An antibody Fv against the DMP19 C-terminal domain-containing protein from Actinoplanes

The starting design is an antibody Fv whose heavy chain (HC) and light chain (LC) sit across the helices and terminal loops of its target, the DNA mimic protein DMP19 C-terminal domain-containing protein from Actinoplanes. All structures and binding outcomes here are predictions, with no experimental measurements behind them. Numbering is sequential along each chain.

Target: MNVIDAVWKRACGHQGGGVGDRHLSALLLVHGAMLNGGAGTAVVGFDPAELRAAVEACEYFGLNGLASLFREIPAAAASADDEERLNAAFQDMDPDGLMVPAAFEDRYAATPEDFDPVAKRRFGRGER

Starting design: VH: QITLKESGPTLVKPTQTLTLTCTFSGFGPVSPGEAMSWIRQPPGKALEWLASISLLDRKDYNPSLKSRLTVTKDTSKNQVVLTMTNMDPVDTATYYCARGLFGTLDYWGQGTLVTVSS VL: DIQMTQSPSSLSTSVGDRVTITCRASQDIDNDLAWYQQKPGKAPKLLIYDATNLQSGVASRFSGSGSGTDFTFTISSLQPEDVATYFCQQTFDEGSTFGQGTKLEIK

Predicted starting complex, target first:
């Protein structure tokens, strides 16, 4: 697998101690719940500290719209209308599902030192 | 349901360019670890990876074949296209498209046999 | 160029027997190894990913073990429908390298 994919896969398992690794793990945790079950799943699945860490991670990756949406997740606990509104906003923000992957690849390219090293790969990176 | 299907010519003459199209549907949530891959298998022989293209258009090629291969993606048609130049009888194989996740190939098309003969 | 050496090249055994197939990488590949089953005229089917993880919908008699350079694929009790060629794949680098396969037959 490519170096970029290795960093992402590691973050899914909460591996890696760099500031970029920790932000990626925090982001993917809440973002994954939004993809799988929406705001209703996310509001019951995470404590306030985990939600704050996900907001900070969105900001680290330059995803300010997603950060604002994540700040509103607690509203889904009290209102089915707010849950439906947040789910619609989430889907409208990224209809092709590429926003977080693209922001991660851009940040990794800009500040690779924020992430723990990956074992040397023999082949180069692919072309874009 | 995730589906993949290869299409293109089944008979090619030596020196011609092969163009194969993979049409796919039914993919769920996206990640940078997802890629579409082309793999071939000569009759009775091992699988050989040819090329991959990620959701963000990152392309990787088998280094021994890189000068002959081009992979492209048309997201509006849900298609991945492989072009292989200067075909030779040794390139006779079943050609597969497959969906990969972190390099592991969890969904495969049925394959298409391409025969290279004068 | 990570080489994958698979052993044995063919195997003939009885229904109910334990089957063991090995794969050796030419360098440390962590757990970046997959196992596939291929029946004649069909596309490969993924059985095991990340060396040890059973793919969804795959029978529990299939398992994988190992890390680094030495990997083992096991069928705990061979069934008639398990007649196939089995091969490993390294997923460590951007390229992919497959083992040559093990043809499994029933006596």
């Amino acid at each position: 697998m490519n170096v970029i994919d290795a960093v992402w896969k590691r973050a899914c398992g909460h591996q890696g101690g760099g500031v970029g690794d920790r932000h990626l793990s925090a982001l993917l945790l809440v973002h994954g719940a939004m993809l799988n079950g929406g705001a209703g799943t996310a509001v019951v699945g995470f404590d306030p500290a985990e939600l704050r860490a996900a907001v900070e991670a969105c900001e680290y990756f330059g995803l300010n719209g997603l950060a604002s949406l994540f700040r509103e997740i607690p509203a889904a606990a009290a209102s089915a209308d707010d849950e439906e509104r947040l789910n619609a906003a989430f889907q409208d923000m990224d209809p092709d599902g590429l926003m977080v992957p693209a922001a991660f690849e851009d940040r990794y390219a800009a500040t690779p030192e924020d992430f723990d090293p990956v074992a040397k790969r023999r082949f180069g990176r692919g072309e874009r | 349901q995730i589906t993949l299907k290869e299409s293109g010519p089944t008979l090619v003459k030596p020196t011609q360019t092969l163009t194969l199209t993979c049409t796919f549907s039914g993919f769920g949530p996206v990640s940078p670890g997802e890629a579409m891959s082309w793999i071939r298998q000569p009759p009775g022989k091992a699988l050989e990876w040819l090329a991959s293209i990620s959701l963000l258009d990152r392309k990787d090629y088998n280094p021994s074949l890189k000068s002959r291969l081009t992979v492209t993606k048309d997201t509006s048609k849900n298609q991945v296209v492989l072009t292989m130049t200067n075909m030779d009888p040794v390139d006779t194989a079943t050609y597969y498209c497959a969906r990969g996740l972190f390099g592991t190939l969890d969904y495969w098309g049925q394959g298409t046999l391409v025969t290279v003969s004068s | 160029d990570i080489q994958m050496t698979q052993s044995p090249s063919s195997l003939s055994t009885s229904v109910g027997d334990r089957v063991t197939i090995t794969c050796r990488a030419s360098q440390d590949i962590d757990n970046d190894l997959a196992w596939y089953q291929q029946k004649p005229g069909k596309a490969p089917k993924l059985l095991i990913y990340d060396a040890t993880n059973l793919q969804s919908g795959v029978a529990s008699r299939f398992s994988g073990s190992g890390s680094g350079t030495d990997f083992t694929f096991t069928i705990s009790s061979l069934q008639p429908e398990d007649v196939a060629t089995y091969f490993c794949q390294q997923t460590f680098d951007e390229g992919s390298t497959f083992g040559q396969g093990t043809k499994l037959e029933i006596k």

In CDR-H3, HC Phe102 rests against target Met1, Asp5, Trp8 and Lys9. In CDR-H2, HC Leu56 lies along target Leu98, Pro101, Ala102 and Glu105, while HC Arg58 forms salt bridges with target Asp5 and Glu105. CDR-H1 touches target Trp8, Gly97 and Pro101. LC Asp50 pairs with target Lys9, and the CDR-L3 backbone hydrogen-bonds to target Met1. Each candidate is made from, and compared with, the baseline: the best design so far.

1. HC Pro32Arg with LC Asp30Tyr is strongly disfavored by the calculation. HC Pro32 lies against target Trp8 and Pro101, whereas LC Asp30 has no stable contact. The candidate cannot be placed reliably. A long, charged arginine may suit that nonpolar patch poorly, though the two mutations cannot be separated.

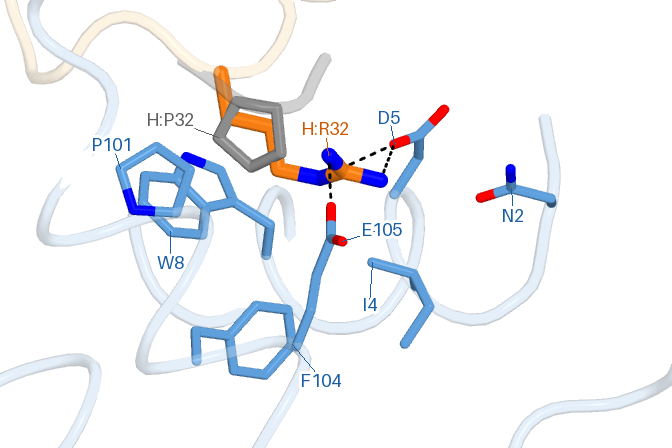
HC Pro32Arg near target Trp8 and Pro101, with the old side chain gray, the new one orange and target residues blue. Each close-up shows one of several predicted models, with close polar atoms joined by dashes; the text counts only contacts that most of the models share.

2. HC Pro32Phe with HC Phe102Glu ranks far worse, leaving the binding geometry uncertain. Glutamate replaces an aromatic ring with a negative charge near target Asp5, plausibly costing packing and adding repulsion. The larger side chain at HC 32 may also contribute.

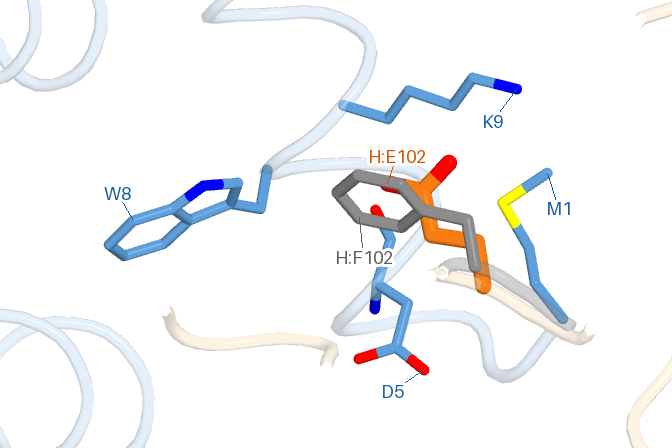
HC Phe102Glu, overlaid on the baseline pose, with target Met1, Asp5, Trp8 and Lys9.

3. With HC Gly33Ala and LC Asp32Lys, predicted affinity decreases sharply. The glycine only grazes target Asp5, and the aspartate grazes target Met1, Lys9 and Arg121. No dependable pose emerges, but a lysine in those basic surroundings could be repelled.

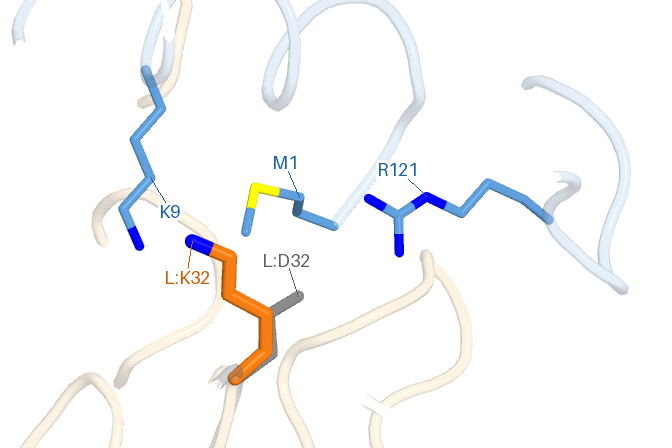
LC Asp32Lys, overlaid on the baseline pose, near target Met1, Lys9 and Arg121.

4. HC Leu56Ala with LC Gly95Leu is expected to reduce affinity. Alanine gives up the leucine's helix contacts and instead makes a backbone hydrogen bond to target Arg128. HC Leu55 also loses target Leu98, and HC Arg58 loses target Asn2. LC 95 has no steady contact in either form, so lost HC packing seems the likelier cause.

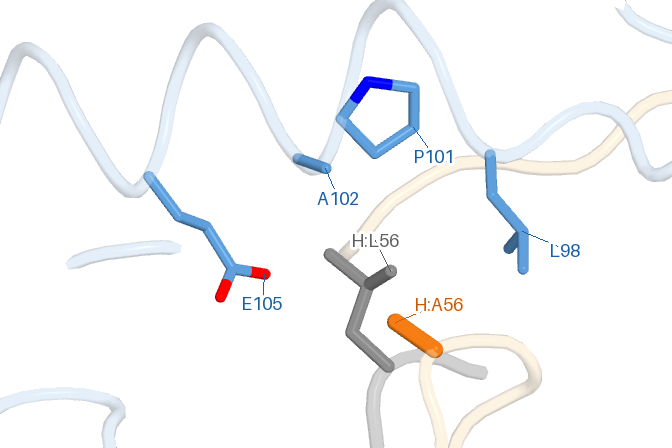
HC Leu56Ala beside target Leu98, Pro101, Ala102 and Glu105.

5. HC Leu56Val with LC Phe92Val greatly reduces predicted binding, and the complex has no trustworthy arrangement. Valine is shorter and branches nearer the backbone, so it may reach neither the target helix covered by the leucine nor target Arg121, where the phenylalanine rests.

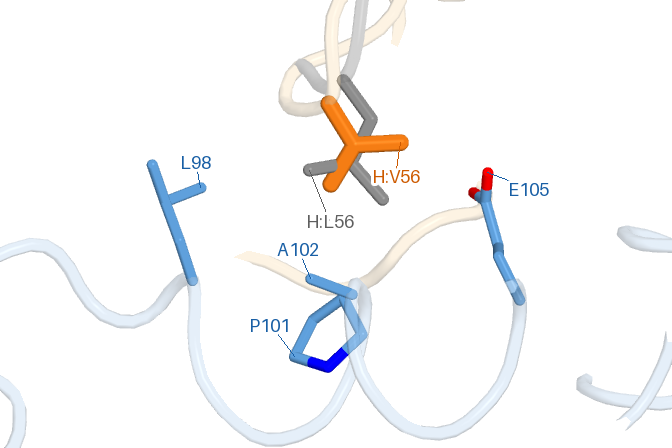
HC Leu56Val with target Leu98, Pro101, Ala102 and Glu105.

6. HC Leu56Tyr with HC Lys59Arg ranks far worse and yields no clear pose. HC Lys59 touches target Glu127 and shares a backbone hydrogen bond with it, which arginine could in principle keep. Crowding of the target helix by tyrosine is therefore a reasonable, unproven explanation.

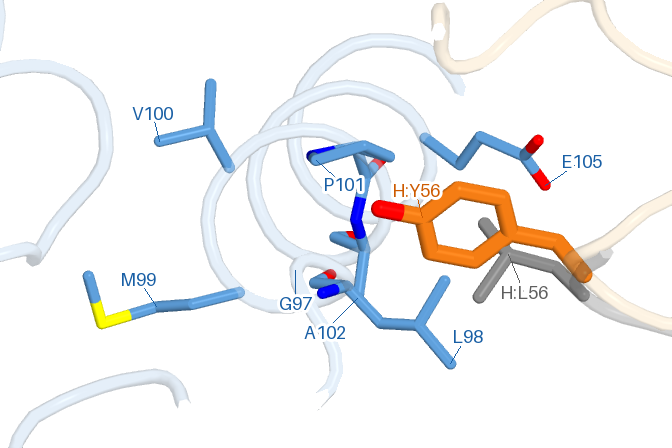
HC Leu56Tyr, overlaid on the baseline pose, near target Leu98, Pro101, Ala102 and Glu105.

7. HC Leu56Val with HC Phe102Pro is heavily disfavored by the calculation. Both original residues cover broad patches of the target, and the candidate has no reliable placement. Proline removes the aromatic surface beside target Trp8 and may also reshape CDR-H3.

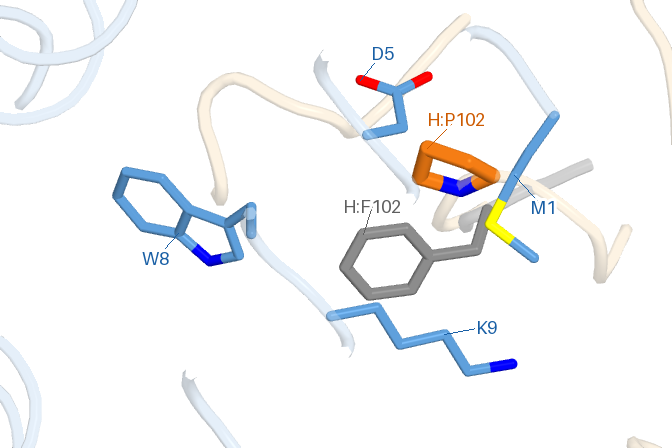
HC Phe102Pro, overlaid on the baseline pose, with target Met1, Asp5, Trp8 and Lys9.

8. With HC Leu55Tyr and HC Arg58Lys, predicted affinity decreases. Tyrosine meets target Pro101 instead of Leu98, and HC Leu56 loses target Ala102. Lysine keeps the charge but loses the salt bridges, merely brushing target Asn2. Arginine's broad guanidinium group may be needed to span target Asp5 and Glu105.

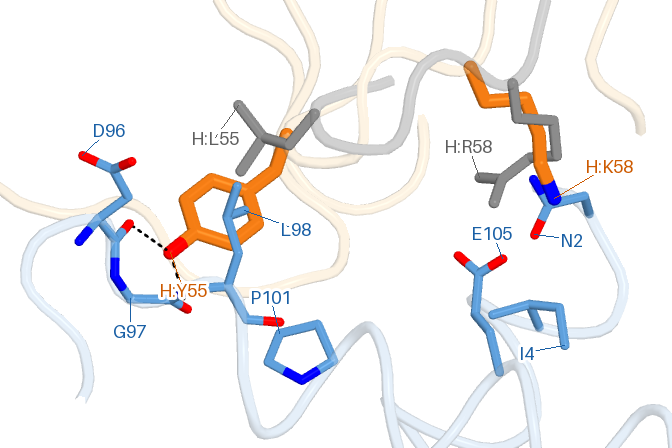
HC Arg58Lys and HC Leu55Tyr near target Asn2, Leu98, Pro101 and Glu105.

9. HC Asp57Tyr with HC Arg58Asn ranks worse. HC 57 stays at the fringe of target Glu127 and Arg128, while the short, neutral asparagine cannot form the arginine's salt bridges. HC Leu56 again loses target Ala102. Together with candidate 8, this suggests that the arginine matters.

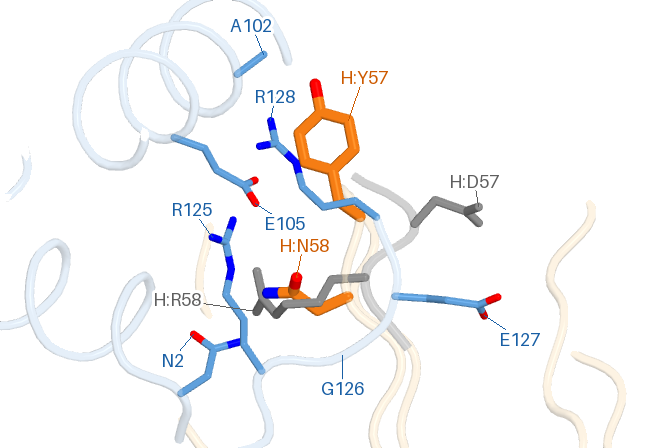
HC Arg58Asn and HC Asp57Tyr near target Asn2, Glu105, Glu127 and Arg128.

10. HC Leu56Tyr with LC Phe92Leu is expected to reduce affinity greatly. There is no credible pose to inspect. The tyrosine is shared with candidate 6, which makes it a suspect, but removing the aromatic ring beside target Arg121 could also hurt.

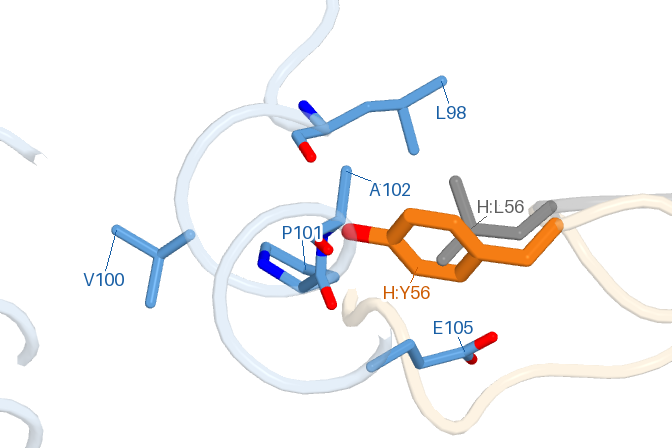
HC Leu56Tyr, overlaid on the baseline pose, beside target Leu98, Val100, Pro101, Ala102 and Glu105.

11. HC Asp57Thr with LC Asp93Val ranks far worse, with no settled orientation. HC Asp57 is peripheral, and LC Asp93 bonds to target Met1 through its backbone, so side-chain contacts do not explain the result. A change in loop shape is possible.

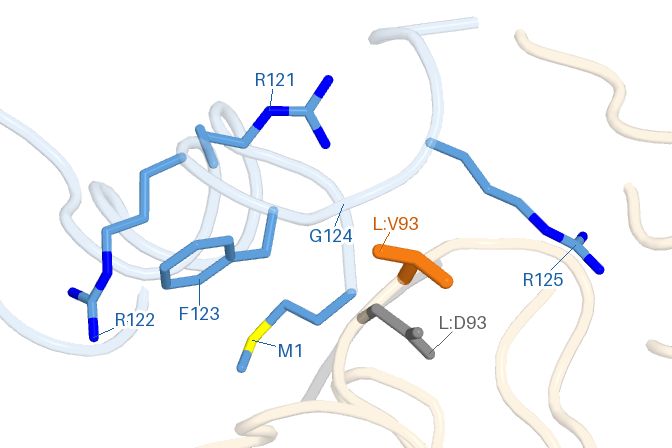
LC Asp93Val near target Met1, Arg121, Arg122 and Phe123.

12. HC Met36Phe with HC Leu55Val leaves predicted binding essentially unchanged. Valine preserves the nonpolar contact with target Leu98, and HC 36 has no consistent contact before or after. Neither mutation is kept, so the starting design remains the baseline.

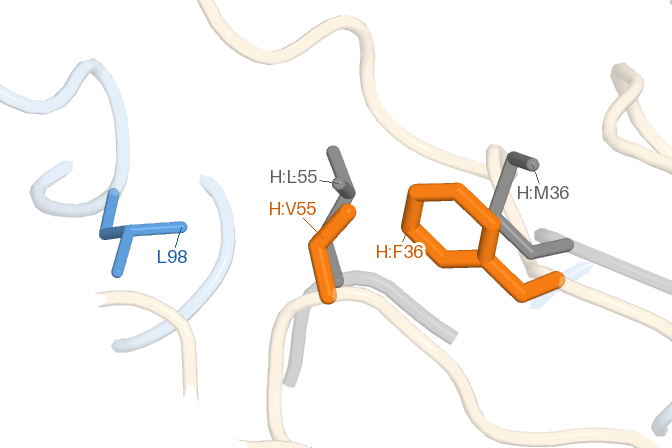
HC Leu55Val and HC Met36Phe, shown with target Leu98.

13. With HC Val30Asn and HC Ser31Thr, predicted affinity increases. Where valine touched target Gly97, asparagine hydrogen-bonds to the backbone of target Asp96 and rests on Leu98, suggesting that an amide suits this loop. Threonine makes no steady contact. Elsewhere, LC Phe92 gains target Ala119, while HC Pro32 loses target Pro101 and LC Glu94 loses target Asn2. Both mutations enter the baseline.

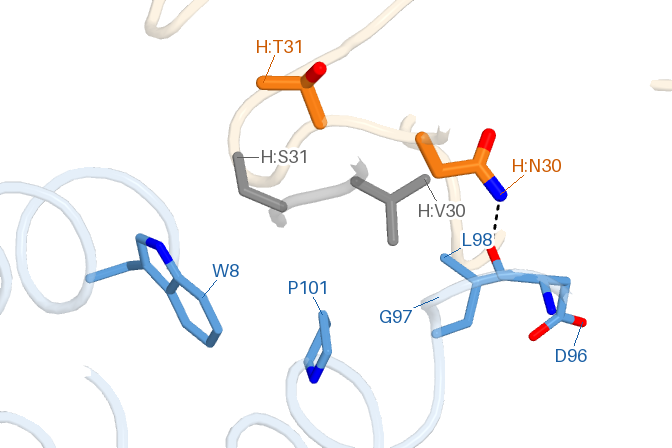
HC Val30Asn and HC Ser31Thr near target Trp8, Asp96, Gly97 and Leu98.

14. HC Pro32Gly with HC Asp60Glu is favored by the calculation. Glycine gives up most of the contact with target Trp8, but neighboring HC Thr31 gains a backbone hydrogen bond to it, perhaps because the loop is freer. Glutamate retains the aspartate's hydrogen bond to target Asn2. LC Phe92 gains a backbone bond with target Met1, and LC Glu94 regains target Asn2. Packing is lost between HC Asn30 and target Leu98, HC Arg58 and target Ile4, and LC Phe92 and target Ala119. Neither mutation can be credited alone, and both are carried forward.

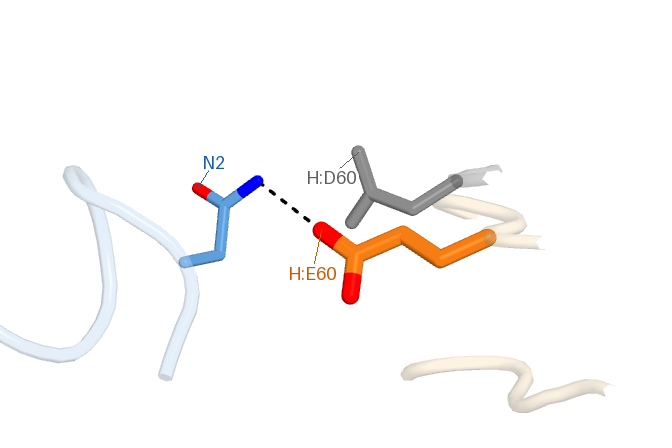
HC Asp60Glu beside target Asn2.

15. With HC Leu56Ile and LC Ser96Gly, predicted binding is greatly reduced. Isoleucine keeps target Ala102 and Glu105 but loses Leu98 and Pro101, and HC Arg58 loses target Asn2. Since the isomers are similarly hydrophobic, shape probably matters here. LC 96 has no stable contact either way, although glycine could loosen CDR-L3.

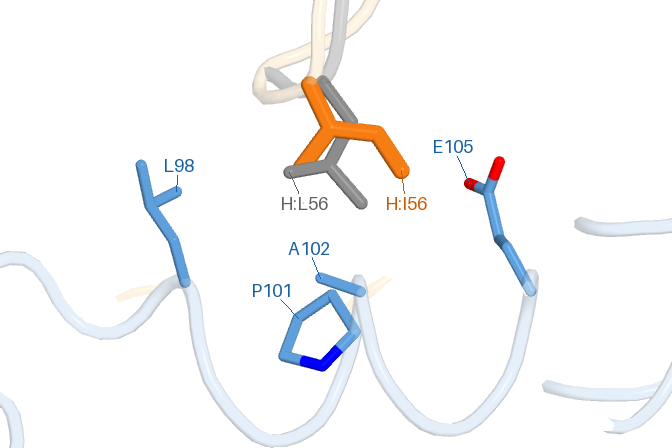
HC Leu56Ile with target Leu98, Pro101, Ala102 and Glu105.

16. HC Leu55Val with LC Gly95Ala ranks far worse and cannot be positioned reliably. The valine was tolerated in candidate 12, which casts suspicion on replacing the glycine that skims target Phe123. However, the baseline has since changed, and candidate 4 kept a pose with a larger residue at LC 95, so the cause remains uncertain.

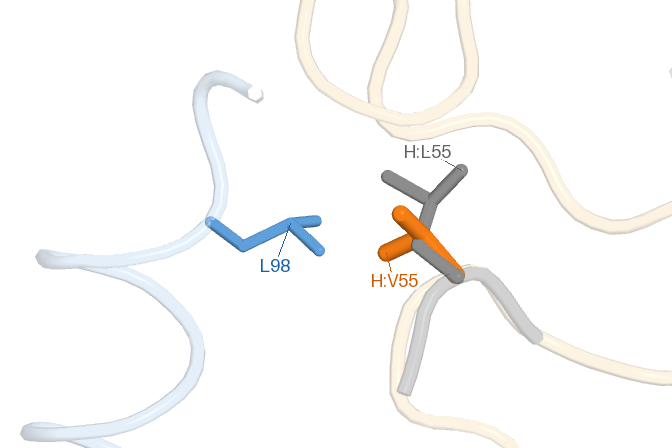
HC Leu55Val, overlaid on the baseline pose, beside target Leu98.

The best design is candidate 14, carrying HC Val30Asn, Ser31Thr, Pro32Gly and Asp60Glu. It ranks far better than the start, and its interface is predicted with confidence.

Final design: VH: QITLKESGPTLVKPTQTLTLTCTFSGFGPNTGGEAMSWIRQPPGKALEWLASISLLDRKEYNPSLKSRLTVTKDTSKNQVVLTMTNMDPVDTATYYCARGLFGTLDYWGQGTLVTVSS VL: DIQMTQSPSSLSTSVGDRVTITCRASQDIDNDLAWYQQKPGKAPKLLIYDATNLQSGVASRFSGSGSGTDFTFTISSLQPEDVATYFCQQTFDEGSTFGQGTKLEIK

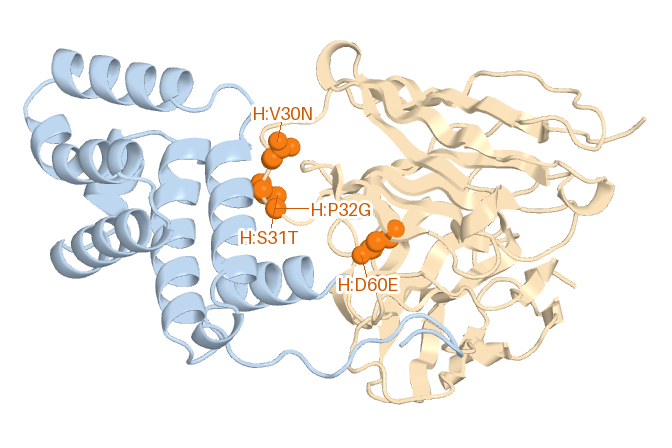
The final complex, with the target pale blue, the binder pale orange and side chains that differ from the start as orange spheres.

Against this target, the predictions favor closely fitted nonpolar side chains on the helices: an aromatic ring at HC 102 beside target Trp8, and leucine at HC 56 across target Leu98, Pro101, Ala102 and Glu105. An aliphatic residue at HC 55 supports that packing. Around it they favor complementary charges, with HC Arg58 facing target Asp5 and Glu105, LC Asp50 facing target Lys9, and LC Asp32 facing target Arg121.

At the edges, they favor Asn-Thr-Gly at HC 30 to 32, which hydrogen-bonds to target Asp96 and Trp8, together with HC Glu60 at target Asn2 and a CDR-L3 backbone that holds target Met1. They argue against resizing or rebranching HC Leu56, replacing HC Phe102 or Arg58, putting a positive charge at LC 32, and altering CDR-L3. Because the mutations all come in pairs, each single-position preference remains an inference.